# Side-chain choices in a minibinder for an HK97 gp10 family phage protein

A lone tyrosine was the only aromatic residue at this site on an HK97 gp10 family phage protein, a mostly helical surface of aliphatic side chains, lysines and arginines.

Target sequence: MSAQTRRLQKRLKAIPRAVKQAVVPALMTSGNELADRMRTLAPEDTGALKDSITVTPPGGTTPPYSQPGGSRTAGETQVLVTAGNDDVRYPHLVEYGTEEAAAQPYFWPAYRLTKKRAANRIKRAVRKAVRGAK

Starting binder, 75 residues in three helices: MSKEEKIELAKVYAEEFAKRLERAKEIVKGEGSLSELTATLIQMYAIIRSTPDVLGYKARLMKEFEEFLAEPDED

Predicted structure:
């Protein structure tokens, strides 16, 4: 890796403010659409699971025991959609199943159903921000 | 910074931009997460802003970026 490449990597930590501000609404809308689809796909007898589905805005921290990835803090241009909390520690068991119970997927199918709309929304938001910054 | 140094930096940034453009295209085709797409797009713009304005490098990268952002990929 060249010294100029390392210099660039250090500078990439500074996210342009205009782009950050422009993408957050698109990320929140996309996260809410994903969360709504997850609630629709989640098993009907899992009301606590449905209630644990959370959209965490930039800078926020996901609930304890949330999935995927456990509790995490969202970056400045990141929205996290999770299932689970301190009272509901079993989202992955519902998603993937156990030796005793068949899987009832709700998270990744919802993601697959919403991904293209979310990607297009993000691209449009970035394009608008870049055009306005000119 | 000398003109020669600006040209060398612009070439490095153009290569780093191209890597990220390729990755962004892969993610849109379904080979990555939307968190990664967002980060990649922001890095691409940051690269453009940091690219020295020499021999048309900055304008060329901006054109490529806007073209990618405008590509229809909806269902």

All structures and outcomes here were predicted by computation, and none was checked in an experiment. Substitutions were always in the binder, and each round was built on the running best and compared with it.

## Helices 1 and 2 and their neighbours

Round 1, V12→E/R49→L, was predicted to be beneficial and became the running best. In helix 1, V12 had rested against target Q4, whereas glutamate only grazed target T5. In helix 2, leucine kept little of the arginine's contact with target P16. Glutamate may have suited the target's polar N-terminus, but these lighter contacts did not explain the gain.

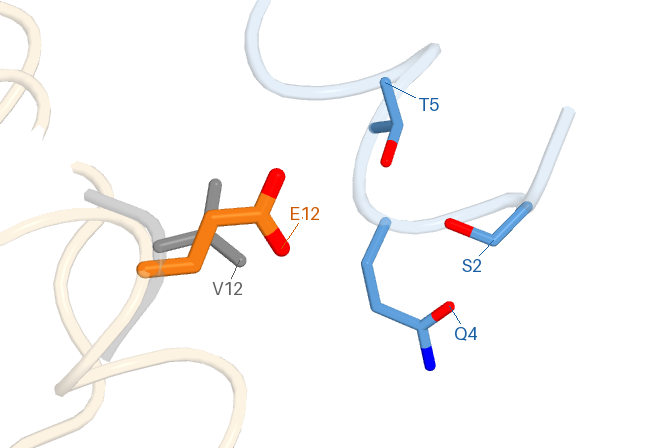
V12→E near target S2, Q4 and T5, with the old side chain gray, the new one orange and target residues blue. These views use one predicted model apiece and draw its polar contacts as dashes; the text goes by what most predictions agree on, which may be fewer bonds.

Round 2, M1→Q/L37→P/A70→T, scored far below the running best and was dropped. M1 had brushed target R7, L37 had covered target A119 and A70 had met target R127, but the variant could not be placed reliably. Proline, which lacks a backbone amide hydrogen, plausibly disrupted helix 2, although it was not tested alone.

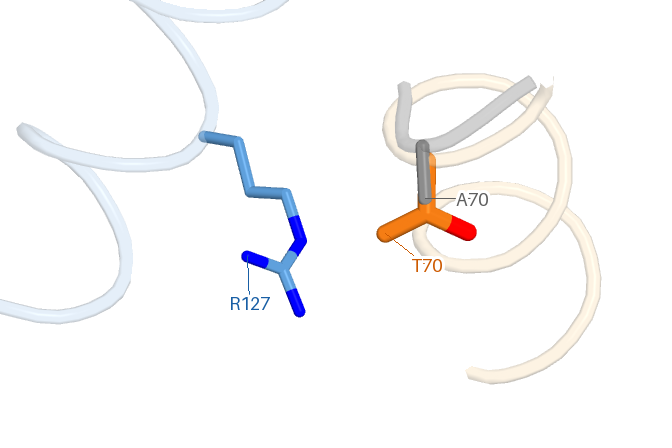
A70→T beside target R127.

Round 3, Y13→F/S35→N/Y45→F, was predicted to be neutral and was not kept. Without its hydroxyl, residue 13 stayed on target L8 but lost a hydrogen bond to the backbone of target Q4, while N35 gained one to the backbone of target V79. F45 retained target V19 and V130, exchanging P16 for A133. Gains and losses may have cancelled.

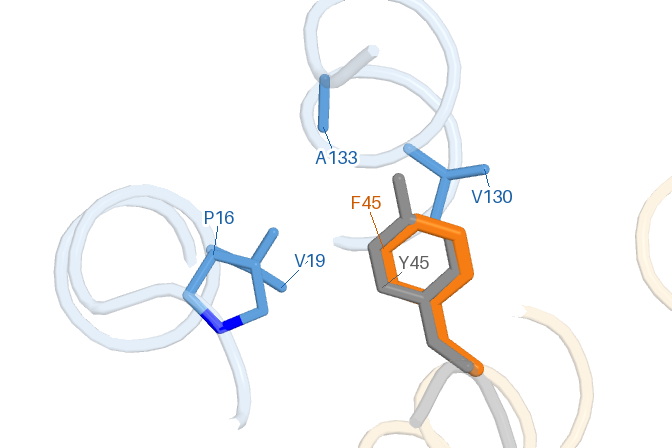
Y45→F among target P16, V19, V130 and A133.

## Helix 3 and the tail

Round 4, L34→F/L69→K/D75→E, produced a large predicted loss and was discarded. No dependable binding arrangement emerged. Previously L34 had lain against target K115 and A119, L69 against target K123, V126 and R127, and D75 at the edge of target K116. Lysine seemed a poor match for a valine flanked by positive charges, but its share of the loss was unresolved.

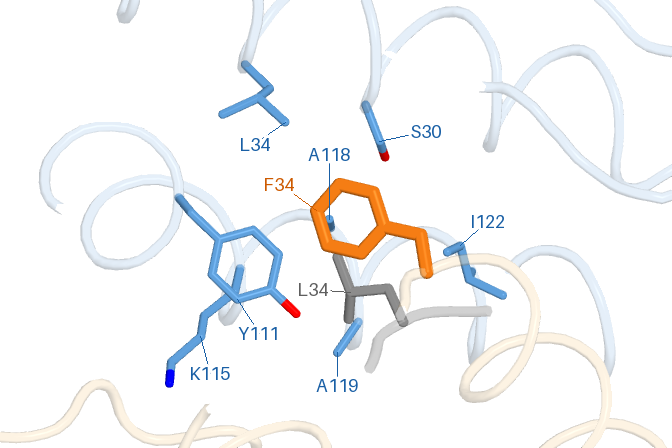
Binder L34→F with the target's S30, L34, Y111, K115, A118, A119 and I122.

In round 5, F65→R alone was predicted to be deleterious, so F65 stayed. The ring had covered target V126; arginine shifted to target V130, which binder M62 no longer reached. A new salt bridge from binder E66 to target R127 did not compensate, suggesting that these valines needed hydrophobic cover.

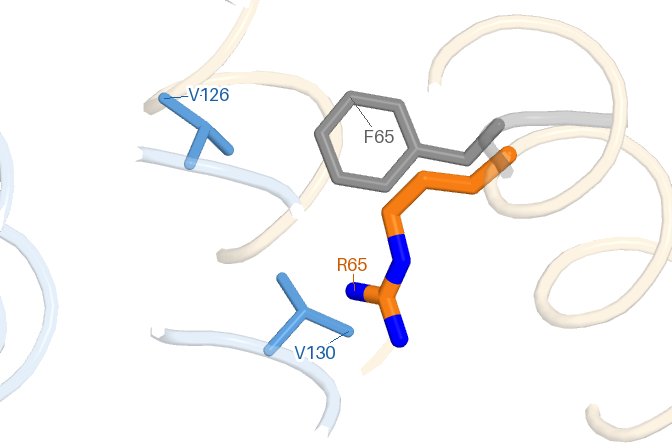
F65→R next to target V126 and V130.

Round 6, E12→D/R20→D/L69→H, was predicted to bind far more weakly and was rejected. The aspartates gave up faint contacts with target T5 and L12. H69 still touched target K123 and R127, even hydrogen bonding to the former's backbone, but lost target V126. Uncovering that valine was a plausible cause, as was putting aspartate, a poor helix former, into helix 1.

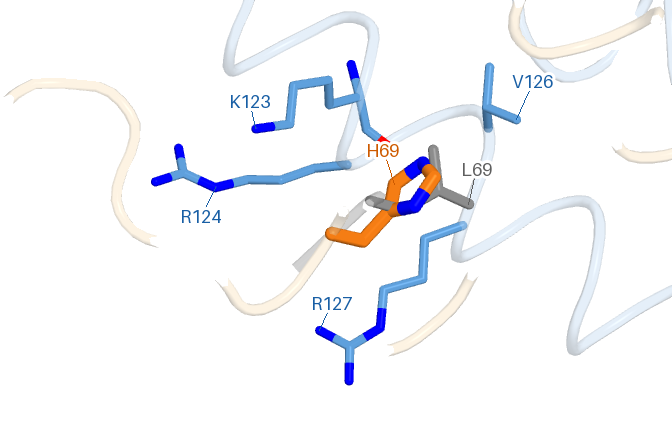
L69→H facing target K123, R124, V126 and R127.

Round 7, D73→V, gave a predicted gain and was carried forward. The aspartate in the binder's tail had touched target K116 and N120. Valine kept both, reached target A119 and made a backbone hydrogen bond to target N120. A small hydrophobic group apparently suited this spot better than a carboxylate, despite the neighbouring lysine.

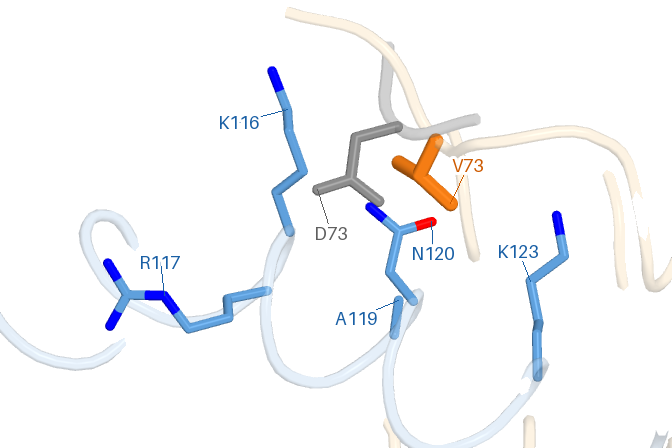
D73→V alongside target K116, R117, A119, N120 and K123.

Round 8, Y45→N/F65→L, scored below the new running best and was set aside. Y45 had spanned target P16, V19 and V130, but asparagine reached only the last. L65 left target V126 and merely skimmed V130. The smaller side chains probably underfilled this nonpolar surface, though their effects were not separated.

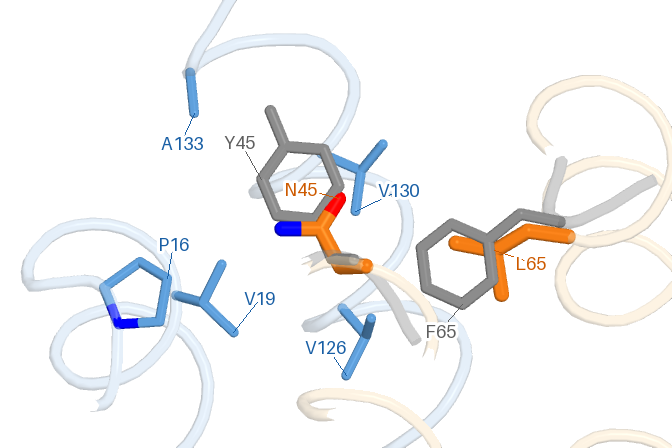
Y45→N/F65→L with target P16, V19, V126, V130 and A133.

## The ends of helix 2 and the interface rim

Round 9, L34→F/A46→L, brought a predicted loss and was dropped. Residue 34 moved from target Y111, K115 and A119 to target L27, S30, A118 and I122, and binder I27 lost its backbone hydrogen bond to target K115. Residue 46 spread from target I15 onto L12 and P16, while binder Y45 lost target V19. The added bulk may have displaced neighbouring contacts.

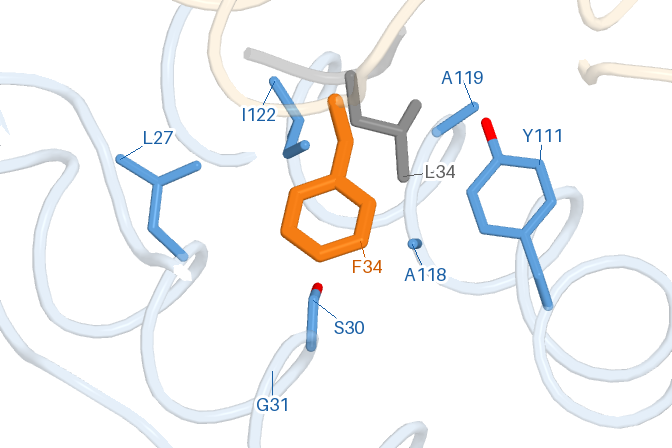
L34→F amid target L27, S30, Y111, A118, A119 and I122.

Round 10, the reversion L49→R, scored level with the running best, which therefore kept leucine. Either side chain lay against target P16, arginine presumably through its aliphatic stem. This indifference hinted that V12→E had mattered more in round 1.

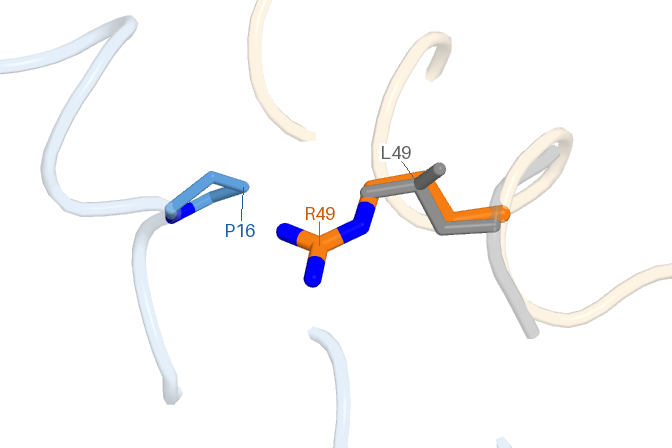
L49→R against target P16.

Round 11, E31→Q/A70→W, was predicted to be deleterious and was not retained. Loop residue 31 lost its faint contact with target K115, and binder I27 again lost its hydrogen bond there. Tryptophan met target R127, as alanine had, so its size brought no new partner. Either substitution could have been responsible.

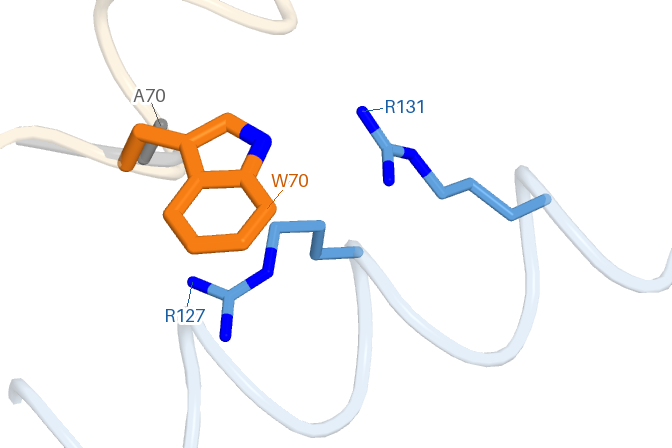
A70→W near target R127 and R131.

Round 12, L34→I/E66→L/P72→E, made no appreciable predicted difference, and the running best stood. I34 kept target K115 and A119 but traded Y111 for A118. L66 gave up salt bridges to target R127 and R131, while E72 formed one with target R124, perhaps offsetting the loss.

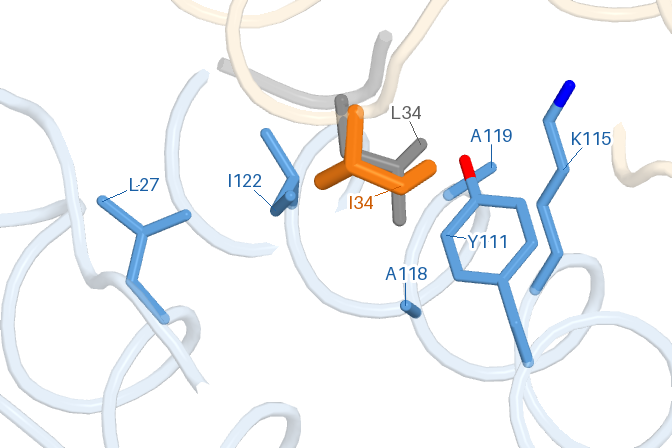
L34→I surrounded by target L27, Y111, K115, A118, A119 and I122.

Round 13, Y13→W/S33→I/A46→L, was predicted to bind more weakly and was discarded. Y13 had engaged target L8 and R11, whereas tryptophan scarcely reached L8. Residue 33 remained at the fringe of target Y111, and residue 46 exchanged target I15 for L12 and P16. Both variants carrying L46 had lost ground, suggesting limited room there without proving it.

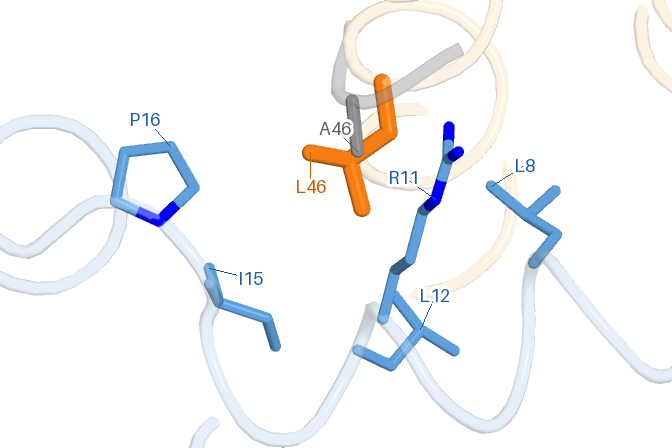
A46→L opposite target L8, R11, L12, I15 and P16.

## The central face of the binder

Round 14, S35→N/I42→L/L49→R, scored above the running best and replaced it. N35 preserved serine's contact with target Q78 and added a hydrogen bond to the backbone of target V79. L42 kept target T77 but released I15 and K20, and R49 stayed on target P16. The hydrogen bond may have helped, as may leucine's greater helix propensity. However, N35 had also appeared in a neutral combination, so neither could take the credit.

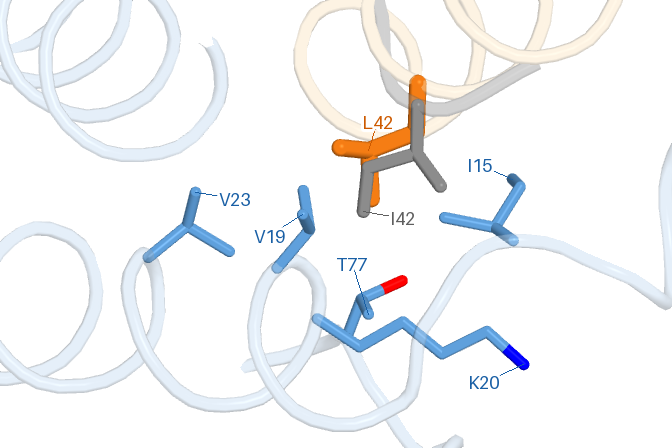
I42→L with target I15, V19, K20, V23 and T77.

Round 15, L37→F, was predicted to be neutral, so leucine remained. The ring extended from target A119 to I122 and K123, but binder L34 lost target I122 and binder L41 lost target K123. Phenylalanine seemed mainly to take over its neighbours' work.

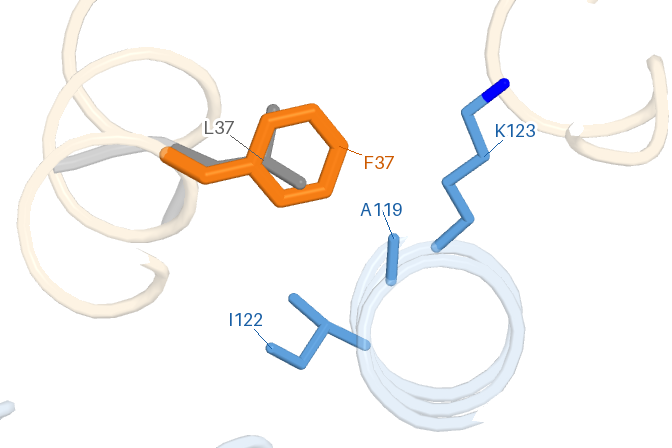
L37→F over target A119, I122 and K123.

Round 16, Y45→N/L69→S, gave a predicted loss and was rejected. N45 held target V130 but not V19, and S69 held target R127 but not K123 or V126. Binder F65 also slipped off target V126. As in round 8, reduced hydrophobic cover was a likely reason.

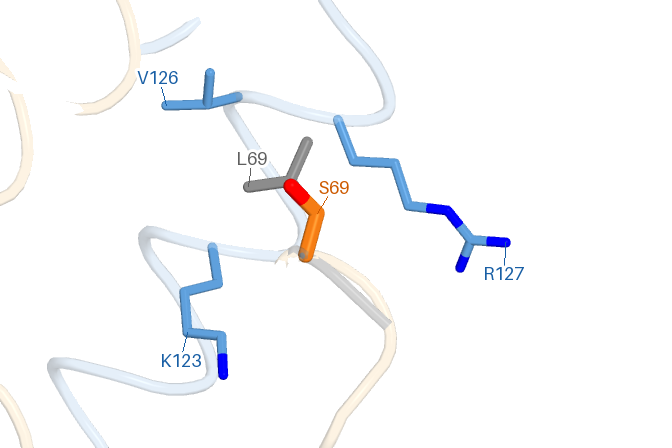
L69→S beside target K123, V126 and R127.

## The whole interface

The best design overall came from round 14. It carried V12→E/S35→N/I42→L/D73→V, with R49 restored, and scored far above the start with a confidently predicted interface.

Final sequence: MSKEEKIELAKEYAEEFAKRLERAKEIVKGEGSLNELTATLLQMYAIIRSTPDVLGYKARLMKEFEEFLAEPVED

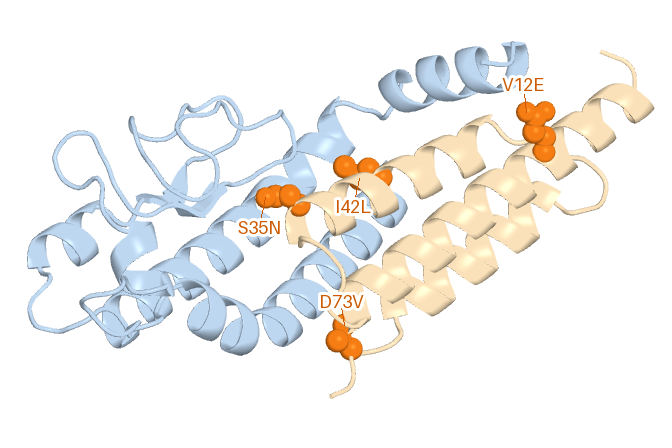
The final complex, with the target pale blue, the binder pale orange and side chains differing from the start as orange spheres.

The predictions favored a hydrophobic centre: binder L41, F65 and L69 over target V126, an aromatic ring at binder 45 across target V19 and V130, and binder L34, L37 and V73 around target A119. Single substitutions gave the clearest support for F65 and V73, while position 37 accepted leucine or phenylalanine and position 49 leucine or arginine. Around that centre, the favored design set L42 on target T77, N35 against the backbone of target V79, E12 by target Q4, and acidic E66 and D75 opposite target R131 and K116.

The predictions disfavored arginine at binder 65. On the weaker evidence of combined substitutions, they also argued against polar or charged residues at 69, asparagine at 45, proline within helix 2, and extra bulk at 34 or 46.